Ranking nanobody variants against an Imm33 domain protein

The target is a bacterial protein containing an Imm33 immunity domain. Its site combines aromatic side chains on strands with acidic residues in the surrounding loops and a helix.

Target sequence: MPKTFFRDASTFRPIAVGYGSCIATDRITVDGAKVGYLYRETPDSPSDSGWRFFAGDESDEYVENPGNFELYDVNTIANYDPLIASCLEASPGSAFLRVDGKFVREKSERPDN

Starting nanobody: QVQLVESGGGMVQPGGSLRLSCAASGYIFRFFAMSWVRRAPGKGPEWVSTILQAGAIKYYADSVKGRFTISRDNAKNTLYLQMNSLKPEDTALYYCARQSAFSHGVSGISYWGQGTQVTVSS

The two are predicted to dock like this:
């Protein structure tokens, strides 16, 4: 079944152009949730930004199904949630959580001291 | 910062068993497929097994099918490898690895632990 996207692509504006492609869950693009978690892995091709976007409420069963994801231009996800632009210059290995309307860098679960 | 810490390696005789553990931190563990990769002396990395995020879907290299069982406990952020019927050719440094989105095998791995040594000899 083709997906029905939450936003009409004809309305997209240049918010975060030139970053390349990314992966996002349908929670964002189909269900209209804001991005709650994003991380950057090492790009696997010249076009891949390495960015992966989640609403943050996805279950483990949801995320193990590749049918719940799509490839997008990063600018597409920025049109769904413009706040992600504040994170896009972070290096591979970075991860962010949305806390009180702002993205904060994910802290290690292992205590330092 | 992603951290993966393996344990449970050791020396065993052929036919023996070992259970490896990997403690994961610094990321949302349930969002990622996880893998075991091994490196035998003088050889490149060899993919062993992958488990998907919910733990129900598992893949194995042909060389370990029927002998190894991968599992995970998402509540404890821990990955496991139960190794039974061990053979001398299973001797290797075993790494816990976080799999890149929707990829399999060694080429799709961005984060590795330090490894735990498994030695199978009579």
């Amino acid at each position: 079944m083709p997906k029905t996207f939450f936003r009409d692509a004809s309305t997209f504006r240049p918010i975060a152009v030139g970053y390349g492609s990314c992966i996002a869950t349908d929670r964002i693009t189909v269900d209209g949730a804001k991005v709650g978690y994003l991380y950057r892995e090492t790009p696997d091709s010249p076009s891949d930004s390495g960015w992966r976007f989640f609403a943050g409420d996805e279950s483990d069963e949801y995320v193990e199904n590749p049918g719940n994801f799509e490839l997008y231009d990063v600018n597409t996800i920025a049109n769904y949630d413009p706040l992600i632009a504040s994170c896009l210059e972070a290096s591979p290995g970075s991860a962010f959580l949305r806390v009180d309307g702002k993205f904060v860098r994910e802290k290690s679960e292992r205590p330092d001291n | 910062q992603v951290q993966l810490v393996e344990s449970g390696g050791g020396m065993v005789q052929p036919g023996g068993s070992l259970r490896l553990s990997c403690a994961a931190s610094g990321y949302i563990f349930r969002f990622f497929a996880m893998s075991w990769v091994r490196r035998a002396p003088g050889k490149g990395p060899e993919w062993v097994s992958t488990i998907l995020q919910a733990g129900a879907i598992k893949y194995y290299a042909d060389s370990v099918k029927g002998r190894f069982t991968i599992s995970r406990d998402n509540a404890k952020n821990t990955l496991y490898l139960q190794m039974n019927s061990l053979k001398p050719e299973d001797t290797a440094l075993y790494y816990c690895a976080r799999q890149s989105a929707f990829s399999h095998g060694v080429s799709g791995i961005s984060y590795w632990g330090q490894g735990t040594q498994v030695t199978v000899s009579s």

All structures and effects on binding described here are computed predictions, not measurements. Numbering runs sequentially along each chain, and residues belong to the binder unless marked as the target's.

Initially, CDR1 lies against target Y37, Y39 and F54, CDR2 meets the helix carrying target D60 and E64, and CDR3 reaches target I23, E41 and F69. Each variant is built on the reference, the best design so far, and its mutations carry forward only if it ranks higher.

Problem 1. Relative to the starting design, is the A54->Y variant predicted to be a tighter or a looser binder?

Solution. Looser. In CDR2, A54 fits against target D60, E61 and E64, with a backbone hydrogen bond to the last. Tyrosine is probably too large for that space: the binder adopts another pose, with Y54 against target E41, T42, P92 and G93.

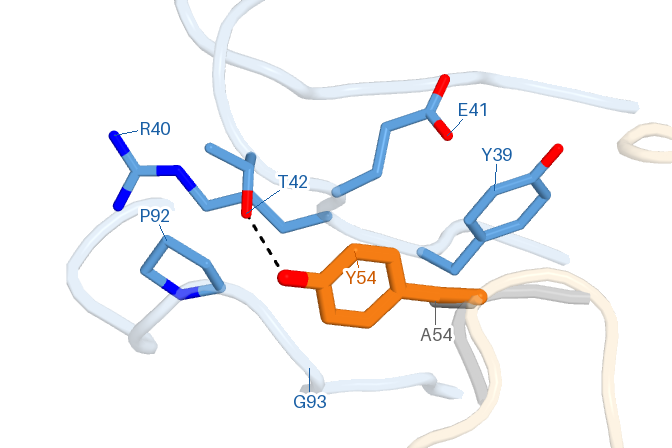
A54->Y near target E41, T42 and P92, with the old binder overlaid on the new pose (old side chain gray, new orange, target residues blue). Dashes in these pictures mark polar contacts in a single prediction; only those that persist from model to model count as bonds in the text.

Problem 2. Classify the predicted effect of L52->A, S100->K and F102->V on binding as increased, decreased or unchanged.

Solution. Greatly increased, and this variant becomes the reference. Where S100 in CDR3 only grazes target E41, K100 rests against it, hydrogen bonds to the target T42 backbone and forms a salt bridge with target D44. V102 trades target I23 and F69 for D44. In CDR2, A52 still touches target E64, and the A56 backbone gains a hydrogen bond to it. A positive charge beside an acidic loop plausibly explains the gain, though no mutation is isolated.

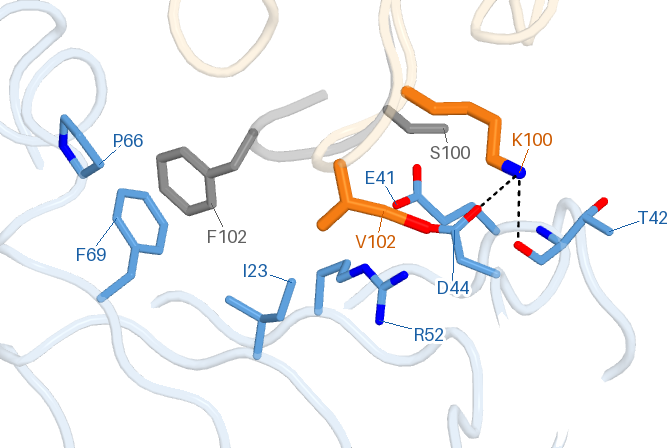
F102->V and S100->K with target I23, E41, T42, D44 and F69.

Problem 3. Is the nanobody expected to bind better with R30->S and Q53->V?

Solution. No, far worse. R30 in CDR1 hydrogen bonds to the backbone of target G56 and E58 and lies against target D60, while Q53 in CDR2 meets target V63 and E64. The shorter replacements both end up at target Y39 in a different pose, suggesting a lost hold on the helix.

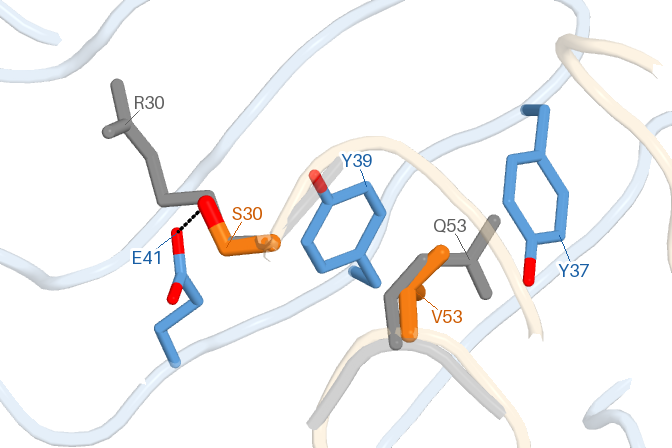
R30->S and Q53->V near target Y37, Y39 and E41, with the old binder overlaid on the new pose.

Problem 4. Is R30->S with F31->Y a predicted upgrade over the reference?

Solution. No, it is a large downgrade. F31 in CDR1 nestles among target Y37, F54, G56, E58 and V63. This variant adds a hydroxyl to that ring, removes the neighboring positive charge and cannot be placed reliably on the target. This comparison alone cannot apportion the loss.

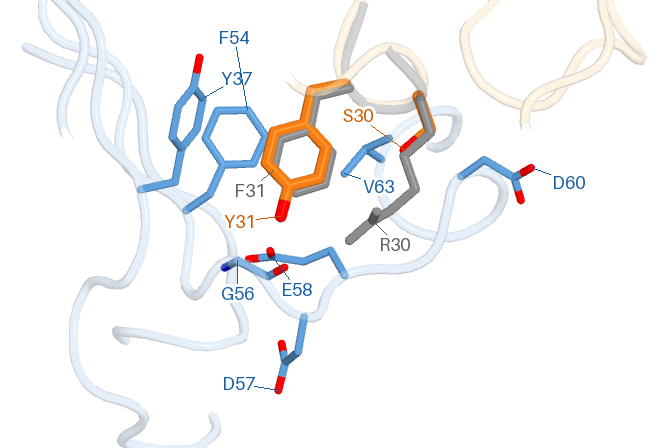
F31->Y and R30->S overlaid on the earlier pose, near target Y37, F54 and D60.

Problem 5. Should G26->S with F31->N give a tighter or a looser modelled binder than the reference?

Solution. Much looser. G26 only brushes target E106 and K107, whereas F31 fills a partly aromatic pocket. Putting a small polar amide there is the likelier cause, though no dependable pose emerges to show it.

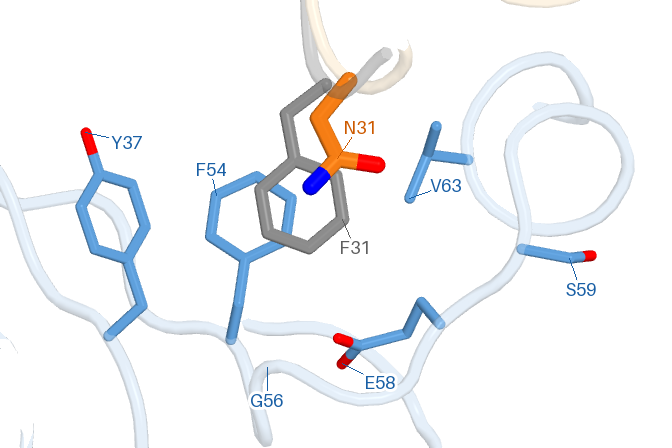
F31->N overlaid on the earlier pose, near target Y37, F54 and V63.

Problem 6. With R30->G and A54->G, is predicted binding increased, decreased or unchanged?

Solution. Sharply decreased. The glycines remove an arginine side chain and a methyl group that both touch target D60, and they make the backbone more flexible. Either effect could explain why the binder finds no settled position.

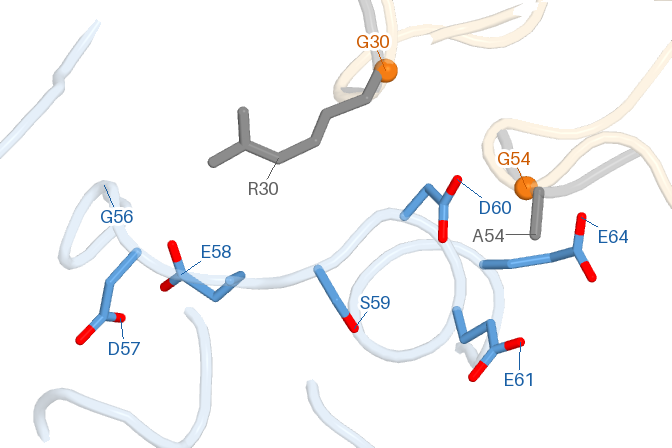
R30->G and A54->G overlaid on the earlier pose, near target E58, D60 and E64.

Problem 7. Does the modelled nanobody bind better with G55->K?

Solution. No, far worse. The G55 backbone in CDR2 hydrogen bonds to target E64, but K55 merely skims target T42 in a shifted pose. R30, F31 and A52 also lose contacts. Although lysine seems suited to an acidic surface, this turn probably needs glycine's small size or backbone freedom.

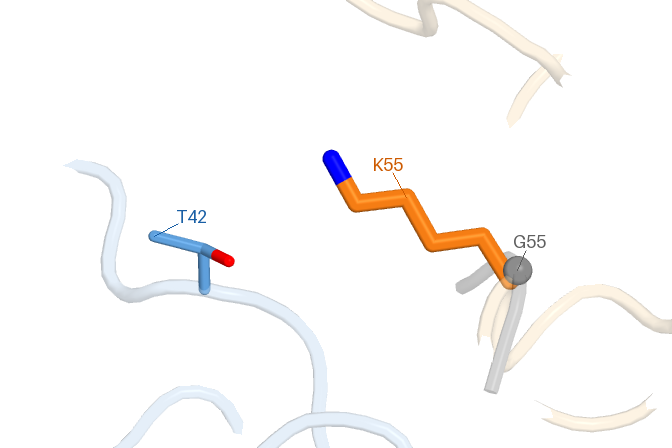
G55->K near target T42, with the old binder overlaid on the new pose.

Problem 8. Do R30->N, F31->T and A54->Q together upgrade predicted binding?

Solution. No, they downgrade it severely. The variant loses a charge near target D60, loses the ring beside target Y37 and F54, and adds bulk facing the helix. Its placement is too uncertain to say which matters most.

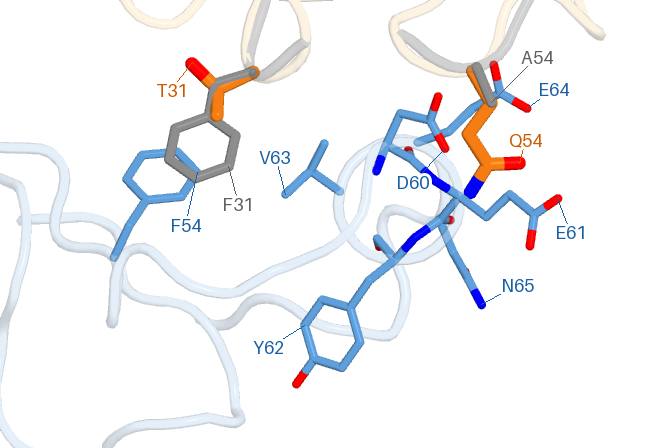
F31->T and A54->Q overlaid on the earlier pose, near target F54, D60 and E64.

Problem 9. Relative to the reference, is the variant with A52->H and I57->Y predicted to bind more tightly or more loosely?

Solution. Far more loosely. A52 and I57 in CDR2 both rest on target E64. The pose shifts, leaving H52 faintly touching target E106 and S108, and Y57 grazing target G93, S94 and R105. The two rings may not fit together against the helix.

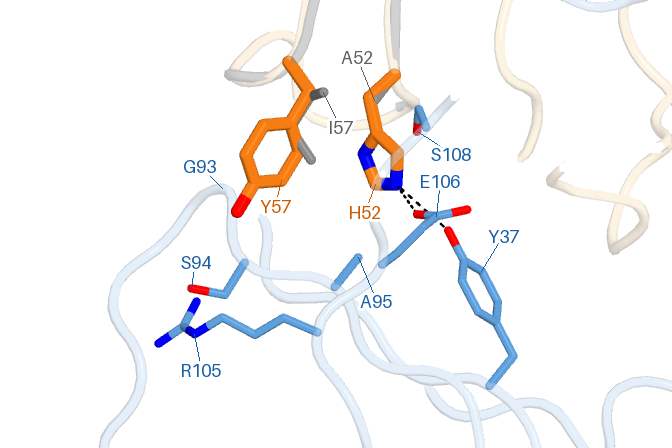
A52->H and I57->Y near target G93, R105 and E106, with the old binder overlaid on the new pose.

Problem 10. Classify computed binding with G26->E, F31->Y and Y111->N as increased, decreased or unchanged.

Solution. About unchanged, so the reference stays. Y31 keeps the pocket and hydrogen bonds to target E58 and the target G56 backbone, while R30 loses its bonds to those residues. E26 gains contact with target S108, and N111 gives up a light touch on target G93. Gains and losses may cancel. Since tyrosine is tolerated here, R30->S becomes the likelier cause of the loss in Problem 4.

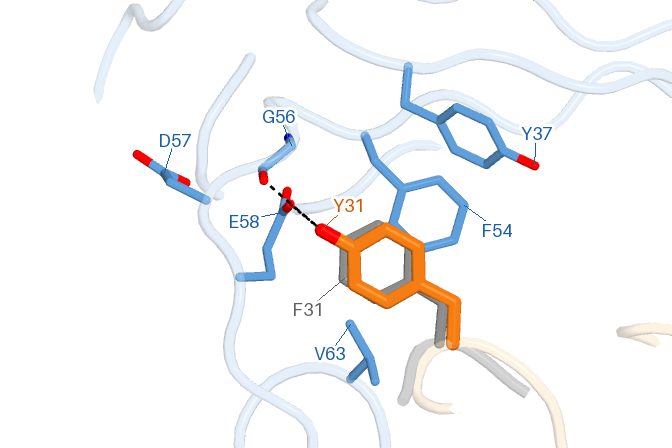
F31->Y with target Y37, F54, G56 and E58.

Problem 11. Is the nanobody predicted to bind better with F31->H?

Solution. No, far worse. This mutation alone leaves the binder without a reliable pose. Histidine is aromatic, but smaller and more polar than phenylalanine, so the pocket at target Y37, F54 and V63 appears to need a more hydrophobic, six-membered ring.

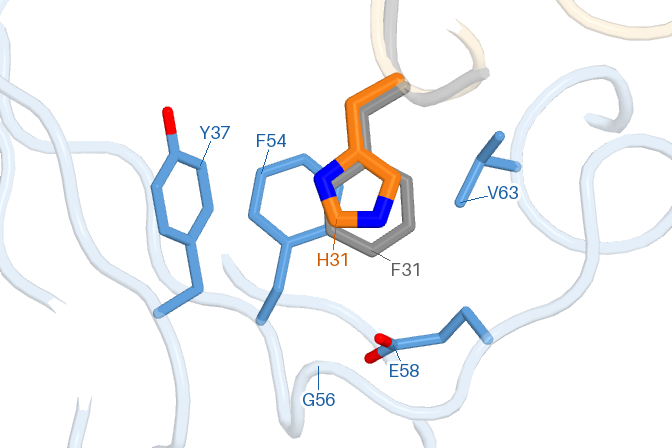
F31->H overlaid on the earlier pose, near target Y37, F54 and V63.

Problem 12. Is Y27->F with V102->G an upgrade in expected binding?

Solution. No, it is a downgrade. Position 27 in CDR1 stays at the margin, near target E106, with either ring. V102 leans on target D44, whereas G102 makes no lasting contact, so lost packing or a floppier CDR3 is the more plausible cause.

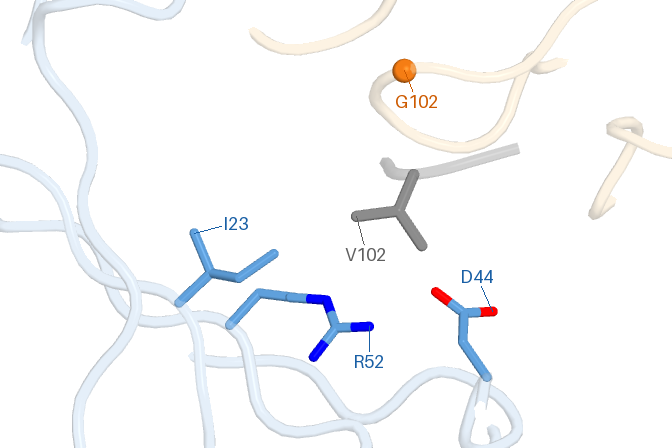
V102->G with target I23, D44 and R52.

Problem 13. Compared with the reference, do I28->S and A52->L make predicted binding tighter or looser?

Solution. Tighter, and both mutations carry forward. S28 in CDR1 keeps the contact with target Y37 and adds side-chain and backbone hydrogen bonds to target E106. L52, the starting residue, touches target E64 as alanine does. Nearby, R30 gains a salt bridge with target D60, and F31 loses contact with target E58. Pairing a hydroxyl with a carboxylate probably helps, although leucine may contribute too.

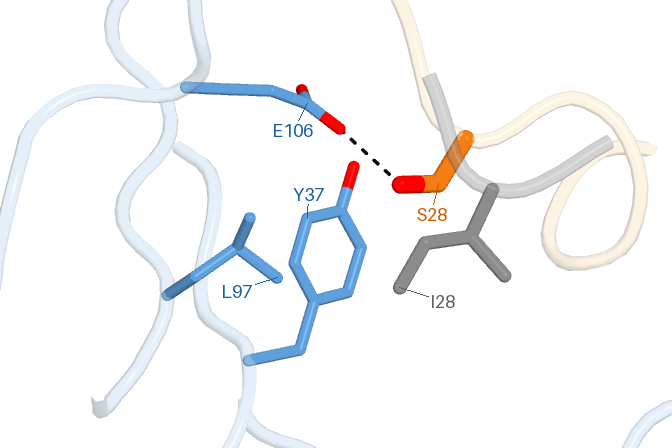
I28->S with target Y37, L97 and E106.

Problem 14. Is modelled binding increased, decreased or unchanged by F31->T, F32->V and Q53->F?

Solution. Greatly decreased. CDR1 loses both the ring in the pocket and the ring against target Y39, while CDR2 gains bulk beside target V63 and E64. No trustworthy pose results, and lost aromatic packing is a likely contributor.

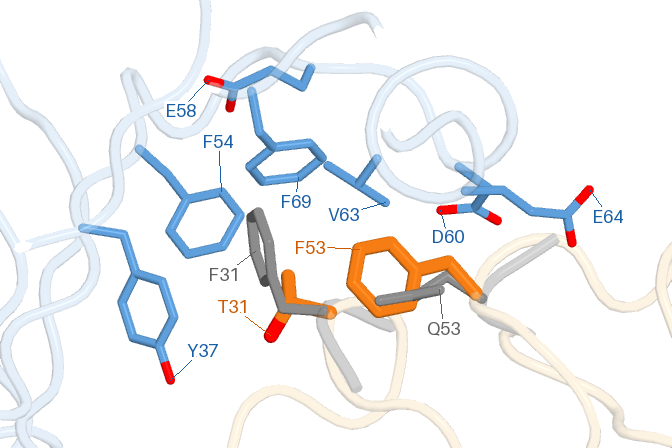
Q53->F and F31->T overlaid on the earlier pose, near target F54, V63 and E64.

Problem 15. Does F31->I improve predicted binding?

Solution. No, it makes it far worse. F31 touches target Y37, F54, G56 and V63, but I31 retains only the last, in a different pose. Hydrophobicity alone seems insufficient, presumably because a branched chain cannot pack like a flat ring.

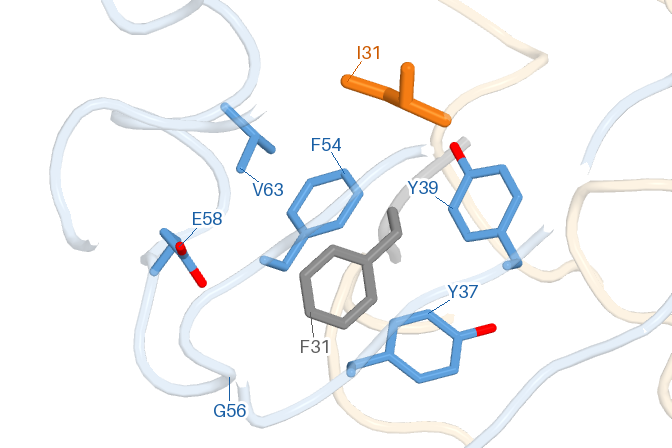
F31->I with target Y37, F54, G56 and V63.

Problem 16. Is R30->N with I57->P a predicted upgrade over the reference?

Solution. No, it is a steep downgrade. N30 lacks the salt bridge to target D60, and its backbone bonds to target Y39 in a shifted pose. P57 leaves target E64 and just reaches target G93, while S28 and A54 also lose contacts. The missing charge, proline's constraint on CDR2, or both could be responsible.

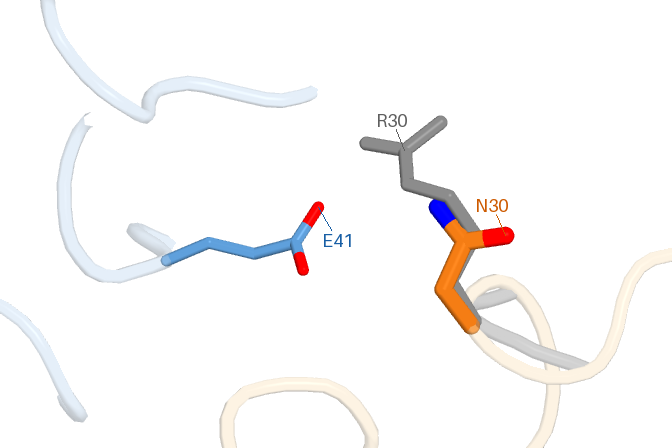
R30->N near target E41, with the old binder overlaid on the new pose.

Problem 17. Relative to the reference, is the V102->F variant expected to be a tighter or a looser binder?

Solution. Tighter, and it becomes the reference. V102 touches target I23 and D44, whereas the restored phenylalanine spans target I23, P66 and F69. Covering this hydrophobic patch apparently outweighs a lost hydrogen bond from S103 to target D44. The gain in Problem 2 may therefore come despite F102->V.

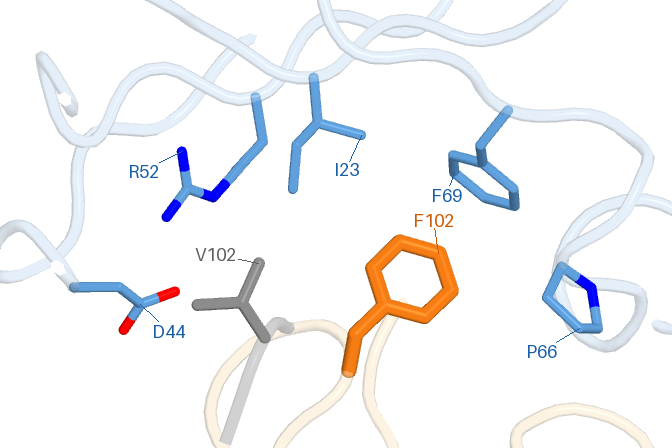
V102->F with target I23, D44, P66 and F69.

Problem 18. Classify predicted binding with G26->K and A101->K as increased, decreased or unchanged.

Solution. Strongly decreased. K26 remains peripheral, near target E109. K101 keeps alanine's backbone bond to target E41 but also reaches target I23, F69 and V63. The pose shifts, and A56 loses its bond to target E64. The long lysine may intrude on the patch that F102 occupies.

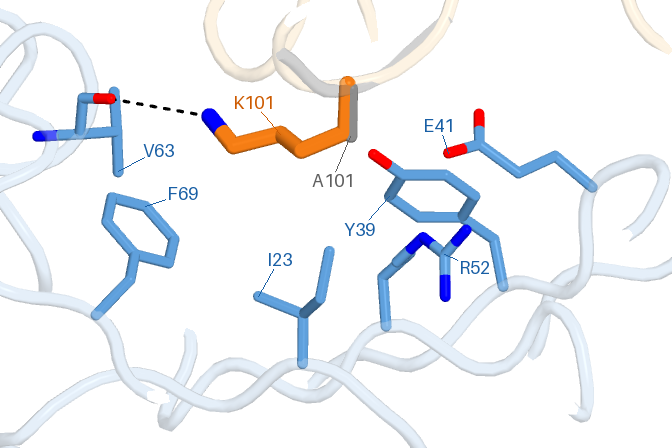
A101->K with target I23, E41, V63 and F69.

Problem 19. Is the nanobody expected to bind better with Y27->H and F32->L?

Solution. No, far worse. L32 still meets target Y39, and position 27 exchanges a slight contact with target E106 for packing against target L97. Q1, Q3 and R98 even gain contacts. The contacts do not explain the loss, though removing the ring beside target Y39 may matter.

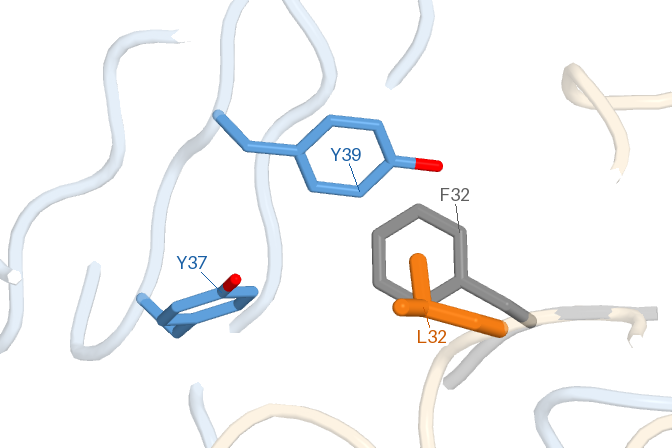
F32->L with target Y37 and Y39.

The best design overall is the variant from Problem 17. It differs from the start only by I28->S and S100->K, has a confidently modelled interface and is predicted to bind far better.

Final sequence: QVQLVESGGGMVQPGGSLRLSCAASGYSFRFFAMSWVRRAPGKGPEWVSTILQAGAIKYYADSVKGRFTISRDNAKNTLYLQMNSLKPEDTALYYCARQKAFSHGVSGISYWGQGTQVTVSS

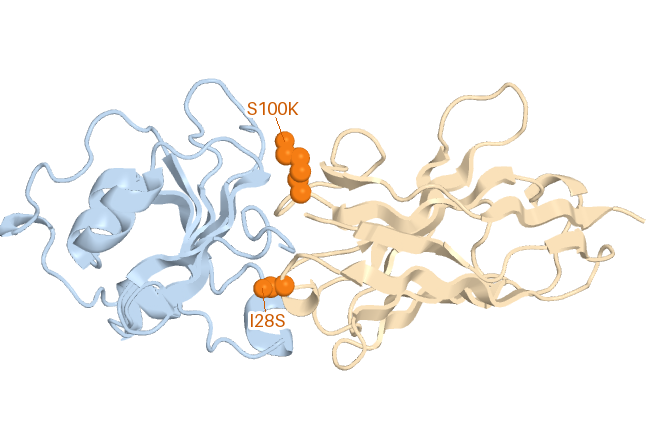
The final complex, with the target pale blue, the binder pale orange and side chains that differ from the start as orange spheres.

In CDR1, the predictions favor a six-membered aromatic ring at position 31 against target Y37, F54 and V63: phenylalanine, with tyrosine tolerated in one combination. Less directly, since these positions change only alongside others, they favor serine at 28 for target E106, arginine at 30 for target D60 and phenylalanine at 32 for target Y39. In CDR2, they favor small residues, A54 and G55, whose backbones can approach target E64. In CDR3, they favor lysine at 100 for target D44 and phenylalanine at 102 for target I23, P66 and F69.

The changes to avoid are smaller or branched side chains at 31, bulk at 54 or 55, and probably loss of R30. Acidic as this site is, the predictions favor added positive charge only where it can reach a partner without disturbing the pose.